# Tuning an antibody against a bacterial acylphosphatase

The target is a bacterial acylphosphatase: MNKRLKITIEGEVQGVSFRYYAKAEADSLGLQGYIKNLPDGSVYVEVEGSDNALSKFVTWCHDGPKHAQVREINVDSVSELKGFKEFEIQFQ

The starting design is an antibody Fv: VH: QVQLVQSGAEVKKPGASVKVSCKASGYDFTYNPINWMRQAPGQGLEWMGWIILHKGNRKYADKFQGRVTFTLDTSISTAYMELSRLRSDDTAVYYCARFRFQPEGAEDYWGQGTLVTVSS VL: DVVMTQSPLSLPVTLGQPASISCRSSQSLRRSNRGSYFHWYLQKPGQSPQLLIYKGSNRASGVPDRFSGSGSGTDFTLKISRVEAEDVGVYYCMQDLPFTRTFGQGTKLEIK

Co-folded model of the target and the binder:
């Protein structure tokens, strides 16, 4: 059963290629959704997939890429899917 | 409809331990930390730390390191805070809380508080 | 540790008048050019604390627009444009700079 996570990532997470590496991770896990920078310096993700793949993705988000400093993440789990076809990087 | 419901008031003697429960309903805290705070009578709020189910991570405030333990029971969606070697100045109302910041807005979920009285 | 210092600690106010509460942190609470690792809470008598202002200046859900937060870096201010009876309680500032949280001492607002 697939579900959708809404993830807000706090910390030193912009300007460190977070979105690029997150896309690579999501693609390798077979996840779909999008990732974008928010004006307050955080990173926002919506991601859909299996419980197992989503758990691995959240684990990755806690660590982030080499130069990121992830302070905290906020995750909402929702059952309603949006039906994303790929995982894409969005620019405001 | 999100609720954090805490266990009832406790009276303890110095040297004992207390375990306060915090049951979550209407909310999935698997990926989000539960924070613990306390408030001594007539005093301000004091942060004690947090626990998150995912990866089993915990953080304890320095003041409580070595005396406090946070645990979770996922089968009943309940977080626990245990404070050992109680002293009279541990008398306080203890709170669990979830802080939430998302693009659409921010809101917190706080338990109703649990009074722990430590007296001889 | 980050120390949060509120002033005043006691604030008697005439109903309908403005009120202002200050909070100073021992360290900069700047975020990446936007907002601050800084929040205001209100604890009404007999209740759990409730979020009022988050990330320096954003009102939480359901908070009236007579409440406003300002400041950055180390100096922050909460203003109430017109105090109402329901505003009675203790106001706390709180910082959430990485991995810890620290509250100010509280400011007790009362109607005189």
């Amino acid at each position: 059963m697939n579900k959708r996570l809404k993830i807000t990532i706090e910390g030193e997470v912009q300007g460190v290629s977070f979105r690029y590496y997150a896309k690579a991770e999501a693609d390798s896990l077979g996840l779909q959704g999008y990732i974008k920078n928010l004006p307050d310096g955080s990173v926002y993700v919506e991601v859909e997939g299996s419980d197992n793949a989503l758990s691995k993705f959240v684990t990755w988000c806690h660590d982030g890429p080499k130069h990121a400093q992830v302070r905290e993440i906020n995750v909402d789990s929702v059952s309603e899917l949006k039906g994303f076809k790929e995982f894409e990087i969005q620019f405001q | 409809q999100v609720q954090l419901v805490q266990s009832g008031a406790e009276v303890k003697k110095p040297g004992a331990s207390v375990k306060v429960s915090c049951k979550a309903s209407g909310y999935d805290f698997t990926y989000n930390p539960i924070n613990w705070m306390r408030q001594a009578p007539g005093q301000g709020l004091e942060w004690m730390g947090w626990i998150i189910l995912h990866k089993g991570n915990r953080k304890y405030a320095d003041k409580f390191q070595g005396r406090v333990t946070f645990t979770l029971d996922t089968s009943i969606s309940t977080a626990y805070m245990e404070l050992s070697r109680l002293r009279s100045d541990d008398t306080a109302v203890y709170y669990c809380a979830r802080f939430r910041f998302q693009p659409e807005g921010a809101e917190d979920y706080w338990g109703q508080g649990t009074l722990v009285t430590v007296s001889s | 540790d980050v120390v949060m210092t509120q002033s005043p600690l006691s604030l008697p106010v005439t109903l309908g008048q403005p009120a202002s509460i200050s909070c100073r942190s021992s360290q900069s609470l700047r975020r990446s050019n936007r907002g601050s690792y800084f929040h205001w809470y209100l604890q009404k008598p007999g209740q759990s604390p409730q979020l009022l202002i988050y990330k320096g200046s954003n009102r939480a859900s359901g908070v009236p627009d007579r409440f406003s937060g300002s400041g950055s870096g180390t100096d922050f201010t909460l203003k109430i444009s017109r105090v109402e009876a329901e505003d009675v309680g203790v106001y706390y500032c709180m910082q959430d700079l990485p991995f810890t949280r620290t509250f100010g001492q509280g400011t007790k607002l009362e109607i005189k």

Numbering is sequential along each chain. All structures are computed, and every outcome reflects a model's assessment of the interface rather than a measurement.

Heavy-chain CDR-H1 and CDR-H2 rest against the target helix carrying S55, V58 and T59. CDR-H3 crosses the target's strands around T8, N74 and D76, while light-chain loops form salt bridges with target E10, D40 and E72. Each trial mutates the parent sequence, meaning the best design so far.

## 1. Heavy-chain R100W

R100 forms a salt bridge with target D76. The model predicts impaired binding for R100W. Tryptophan cannot be placed reliably, but losing the charge pair is a plausible cause.

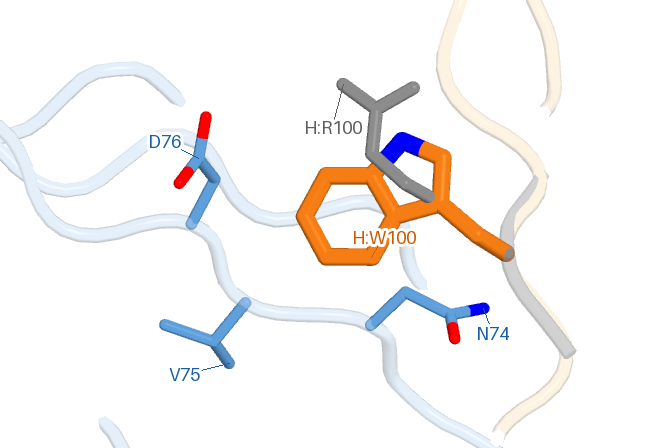
Heavy-chain R100W near target N74, V75 and D76, with the old side chain gray, the new one orange and target residues blue. These views use one predicted model apiece and draw its polar contacts as dashes; the text goes by what most predictions agree on, which may be fewer bonds.

## 2. Heavy-chain H54V

H54 lies against target V58 and T59, hydrogen bonding to T59 and the S55 backbone. This variant is predicted to bind more strongly and becomes the parent sequence. Valine touches target T59 and H62, while heavy-chain E104 loses its salt bridge to target K6. A compact nonpolar group may fit this helix more easily.

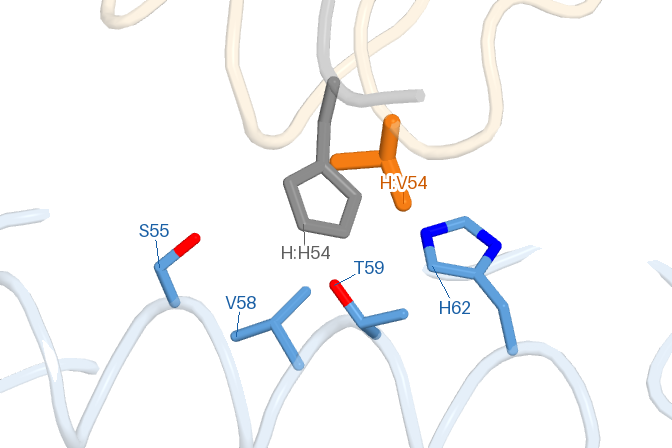
Heavy-chain H54V near target S55, V58, T59 and H62.

## 3. Heavy-chain K55I and F99N

K55 touches target T59 and pairs with D63; F99 grazes target N74. Predicted affinity sinks far below that of the parent sequence. The new pose is uncertain, so contacts cannot explain the drop or separate the mutations.

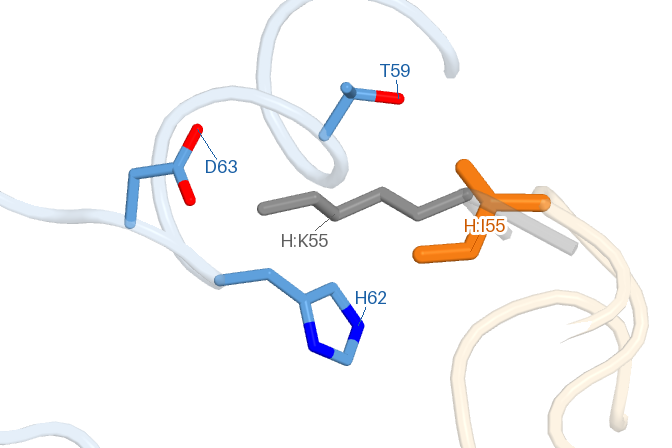
Heavy-chain K55I, overlaid on the earlier pose, near target T59, H62 and D63.

## 4. Heavy-chain F101G

F101 spreads across target T8, E10, E72, I73 and N74. The model predicts severely impaired binding. No dependable pose emerges, but glycine probably both removes broad packing and loosens CDR-H3.

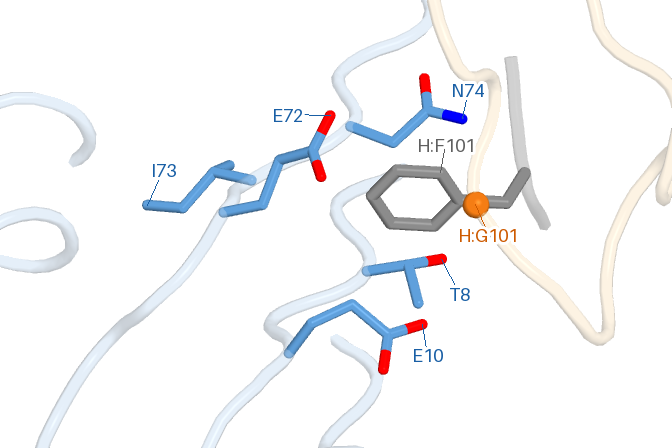
Heavy-chain F101G near target T8, E10 and E72 to N74.

## 5. Heavy-chain F101G and Q102T

F101 covers the target's strands, while Q102 hydrogen bonds to target T8, N74 and the K6 backbone. This variant is expected to bind far more weakly than the parent sequence. Glycine makes a backbone hydrogen bond to target T8, and threonine only brushes T8 and D76. Judging by trial 4, losing the ring could suffice to explain this.

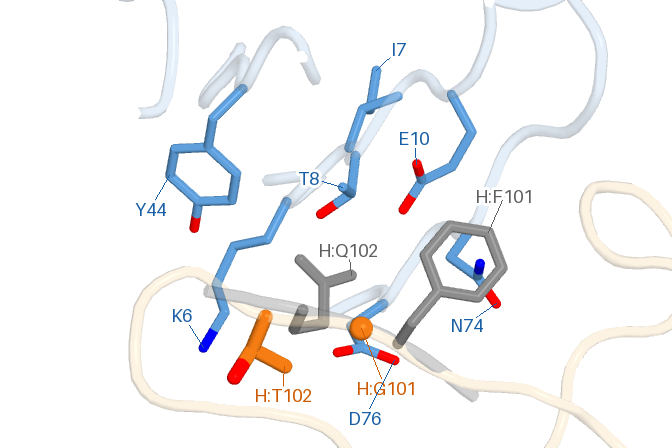
Heavy-chain F101G and Q102T near target K6, T8, E10 and N74.

## 6. Heavy-chain K55I and Q102T

K55 pairs with target D63, and Q102 bonds to target K6, T8 and N74. Predicted affinity stays about level, so the parent sequence is kept. Isoleucine rests on target T59 and H62, threonine makes little contact, and light-chain Y37 gains a hydrogen bond to target E12. The lost polar contacts may be dispensable or offset by these gains.

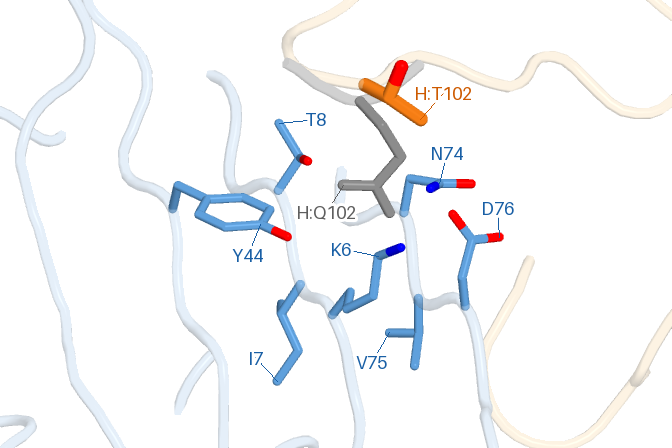
Heavy-chain Q102T near target K6, T8, N74 and D76.

## 7. Heavy-chain Q102I and light-chain R31D

Q102 bonds to the target's strands; R31 pairs with target E10 and bonds to the D40 backbone. The model predicts impaired binding. Isoleucine skims the strands, and aspartate finds no lasting partner. Repulsion from the acidic patch is plausible, although neither mutation is tested alone.

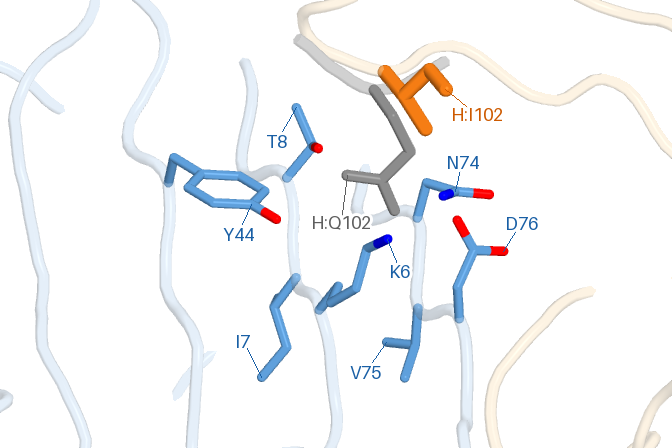
Heavy-chain Q102I near target K6, T8, N74 and D76.

## 8. Heavy-chain R98K and light-chain R34H

R98 bonds to target N74 and the V75 backbone and pairs with D76; R34 touches target D40. This variant is predicted to bind about as strongly as the parent sequence, which stays. Lysine keeps only the N74 bond, while histidine meets target P39 and D40. A new hydrogen bond from light-chain N33 to target Q14 may compensate.

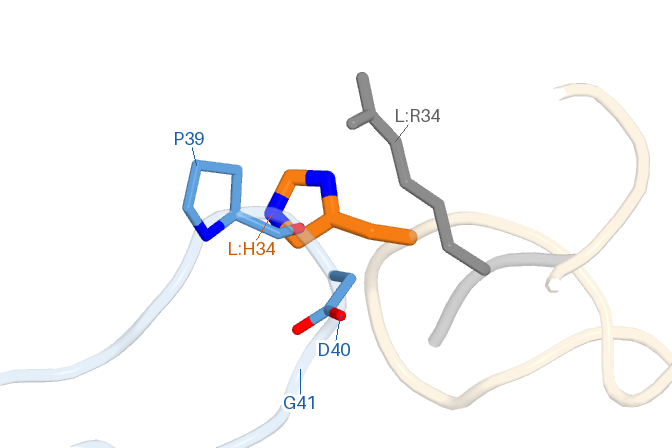
Light-chain R34H near target P39, D40 and G41.

## 9. Heavy-chain R100G and F101L

R100 touches target N74 and pairs with D76, beside the strand surface covered by F101. Computed affinity falls far below that of the parent sequence. Neither replacement has a reliable position; lost charge, reduced packing and a floppier loop could all contribute.

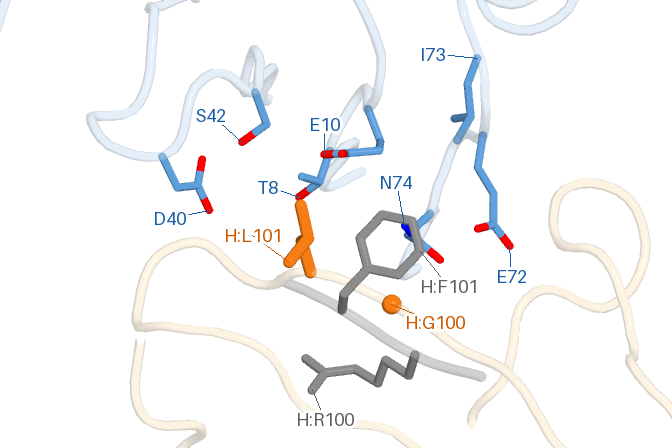
Heavy-chain R100G and F101L near target T8, E10, E72 and N74.

## 10. Heavy-chain R100G and Q102T

R100 and Q102 both contact target N74 and D76. The model predicts greatly impaired binding, with no trustworthy pose. Since Q102T is tolerated in trial 6, R100G is the likelier cause, though it is not isolated.

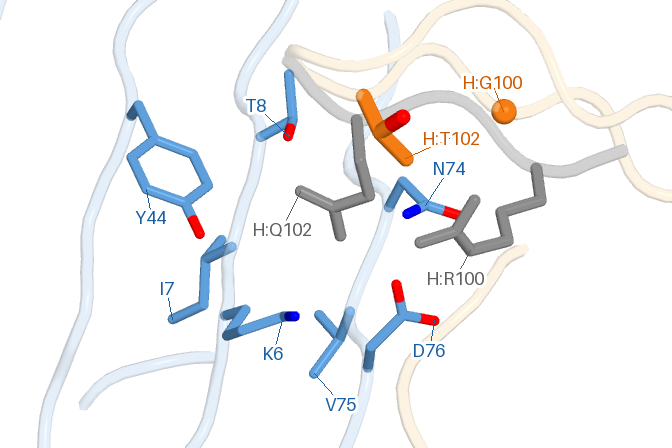
Heavy-chain R100G and Q102T near target T8, N74 and D76.

## 11. Heavy-chain P33S and light-chain R31K

P33 scarcely reaches target E72 and I73, while R31 engages target E10 and D40. This variant is predicted to bind more strongly, and both mutations join H54V in the parent sequence.

Serine hydrogen bonds to target E72, and lysine lies against target E12. Heavy-chain D28 and light-chain Y37 gain hydrogen bonds to target S77 and E12, respectively. Heavy-chain I52 now meets target H62 as heavy-chain V54 eases off the helix. Serine offers a donor that proline lacks, but either mutation or the wider adjustment could explain the gain.

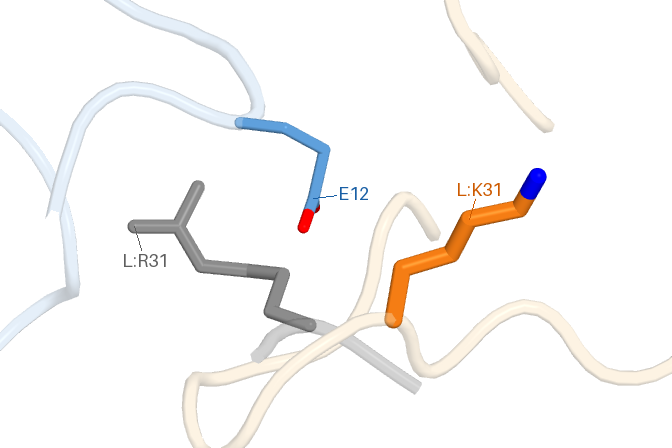
Light-chain R31K near target E12, with the old binder overlaid on the new pose.

## 12. Light-chain R34Y

R34 now rests on target G41. Predicted affinity remains about level, leaving the parent sequence unchanged. Tyrosine touches target Q14, D40 and G41 and hydrogen bonds to Q14. Extra contacts with these loops apparently add little.

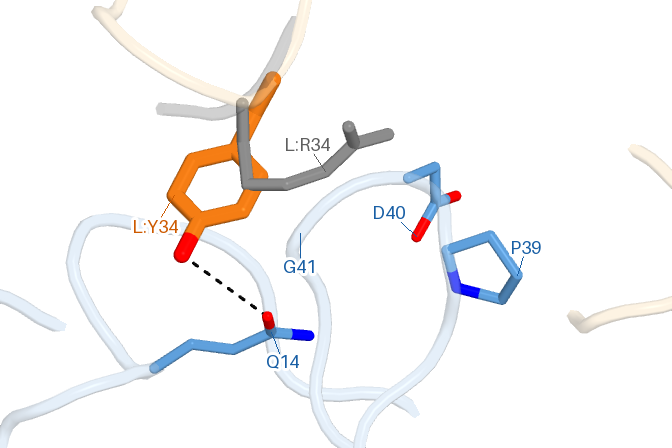
Light-chain R34Y near target Q14, P39, D40 and G41.

## 13. Heavy-chain Y31W and N32M

Y31 nestles among target K3, L5, S55, V58 and V75; N32 hydrogen bonds to the V75 backbone. The model predicts sharply impaired binding. Tryptophan still occupies this largely hydrophobic patch, but methionine has no stable contact. The lost backbone bond may be responsible, though the larger ring could also matter.

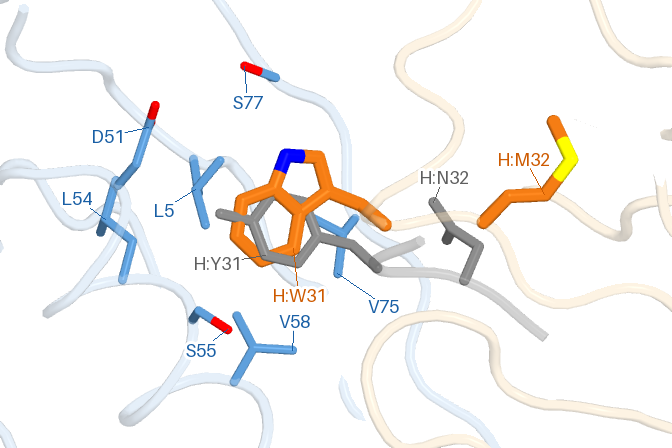
Heavy-chain Y31W and N32M near target L5, L54, V58 and V75.

## 14. Heavy-chain D28Q and F99H

D28 hydrogen bonds to target S77, and F99 grazes target E72 and N74. This variant is expected to bind about as strongly as the parent sequence and is not retained. Glutamine touches S77 without the bond, and histidine stays at the margin of the interface. Neither original contact seems essential, although gains elsewhere, including a salt bridge from heavy-chain E104 to target K6, may mask a cost.

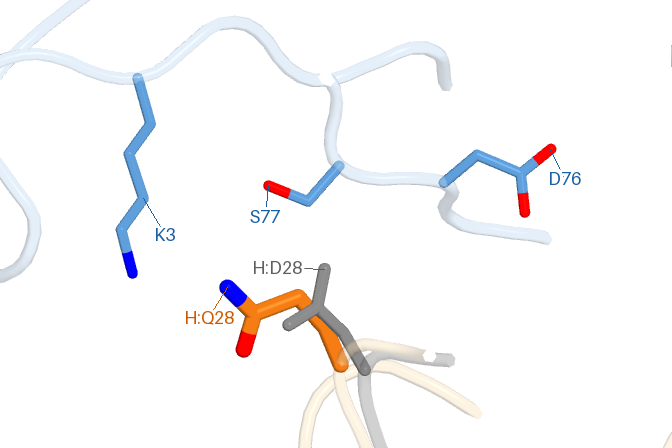
Heavy-chain D28Q near target K3, D76 and S77.

## 15. Heavy-chain Y31S and light-chain R34I

Y31 fills the patch around target L5, V58 and V75; R34 touches target G41. Predicted affinity drops below that of the parent sequence. Serine retains only V75, and isoleucine brushes target P39 and D40. Because light-chain position 34 tolerates other replacements, lost ring packing is the likelier explanation.

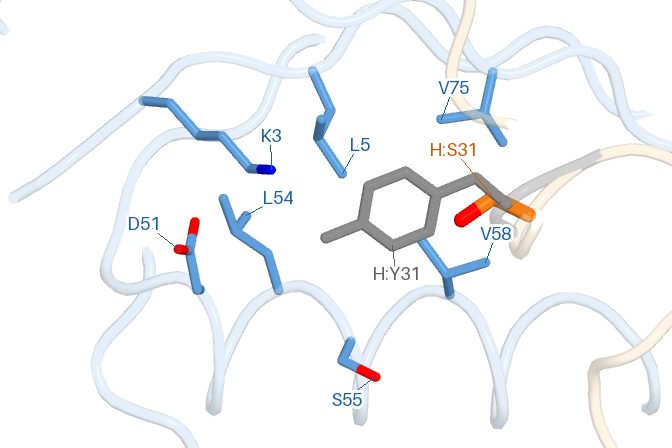
Heavy-chain Y31S near target L5, S55, V58 and V75.

## 16. Heavy-chain Y31H and Q102S

Y31 occupies the same patch, while Q102 now bonds to target T8, D76 and the K6 backbone. The model predicts essentially unaltered binding, and the parent sequence stays. Histidine touches target V58 and V75 and hydrogen bonds to S55; serine hardly reaches target T8. A smaller ring seems adequate here, and the glutamine's bonds again appear expendable.

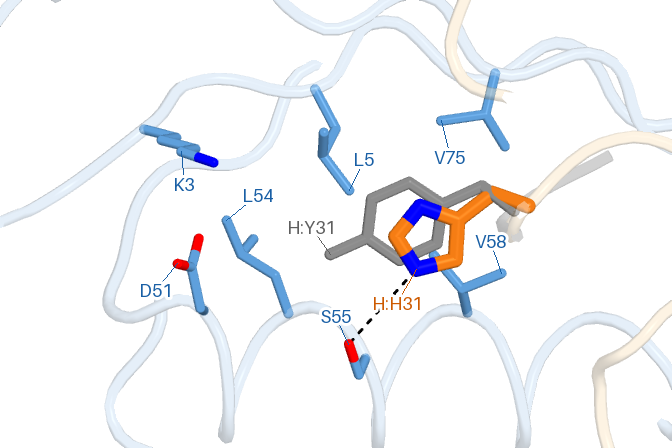
Heavy-chain Y31H near target S55, V58 and V75.

## 17. Heavy-chain N32D and V54I

N32 bonds to the target V75 backbone, and V54 lightly touches the target helix. This variant is predicted to bind far more weakly than the parent sequence. Its pose is unresolved. Aspartate lacks asparagine's side-chain donor and brings negative charge near target D76, which may hurt, but crowding by isoleucine cannot be excluded.

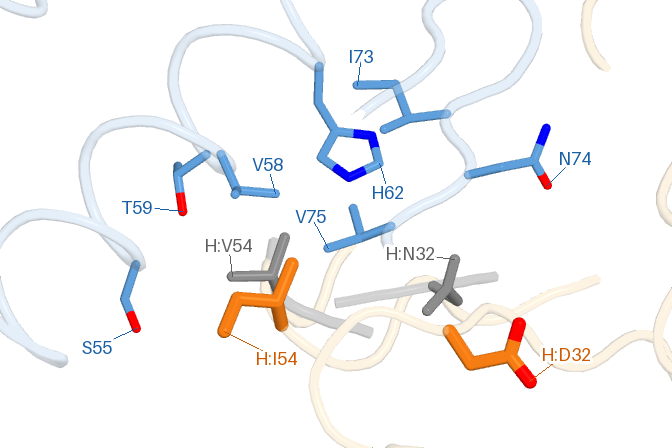
Heavy-chain N32D and V54I near target V58, T59, H62 and V75.

## 18. Heavy-chain N32H and I52V

N32 holds the target V75 backbone, and I52 leans on target H62. Computed affinity sinks below that of the parent sequence. Both replacements preserve those contacts, yet heavy-chain D28 and R98 lose hydrogen bonds to target S77 and V75, respectively. The bulkier histidine may disturb its neighbors, though I52V could contribute.

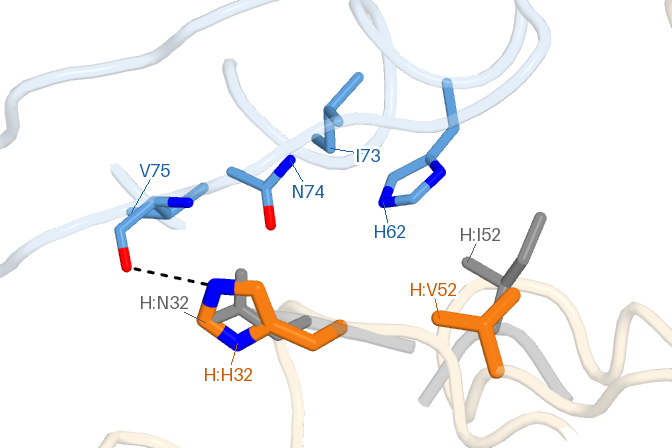
Heavy-chain N32H and I52V near target H62, N74 and V75.

## The final design and what the target wants

The best design comes from trial 11: VH: QVQLVQSGAEVKKPGASVKVSCKASGYDFTYNSINWMRQAPGQGLEWMGWIILVKGNRKYADKFQGRVTFTLDTSISTAYMELSRLRSDDTAVYYCARFRFQPEGAEDYWGQGTLVTVSS VL: DVVMTQSPLSLPVTLGQPASISCRSSQSLRKSNRGSYFHWYLQKPGQSPQLLIYKGSNRASGVPDRFSGSGSGTDFTLKISRVEAEDVGVYYCMQDLPFTRTFGQGTKLEIK

It carries heavy-chain P33S and H54V with light-chain R31K. Its predicted binding is far better than that of the starting design, and the modelled interface is moderately confident.

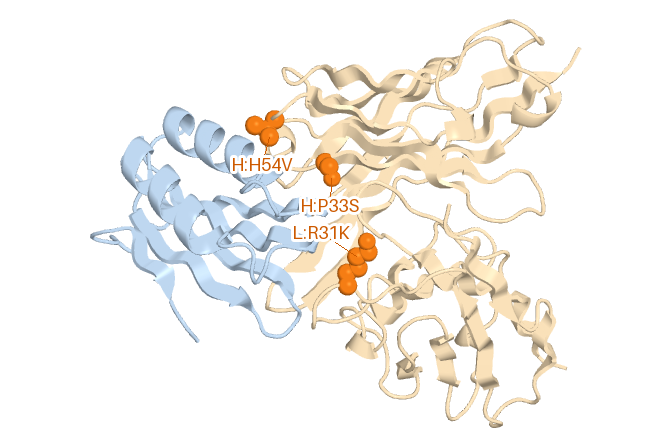
The final complex, with the target pale blue, the binder pale orange and mutated side chains as orange spheres.

The predictions favor a heavy-chain core with aromatic F101 across the target's strands and positively charged R100 beside target D76. Paired mutations also suggest keeping a tyrosine or histidine ring at heavy-chain 31, against target V58 and V75, and the small neutral amide of heavy-chain N32 at the V75 backbone.

Around this core, they favor compact valine at heavy-chain 54 and, as a pair, heavy-chain S33 facing target E72 and light-chain K31 facing target E12. Heavy-chain 102 appears to accept small polar residues, and light-chain 34 accepts polar rings.

They disfavor glycine at heavy-chain 100 or 101 and losing the charge at 100. More tentatively, they argue against replacing heavy-chain N32, removing the ring at heavy-chain 31, or pointing an acidic light-chain 31 toward target E10, E12 and D40.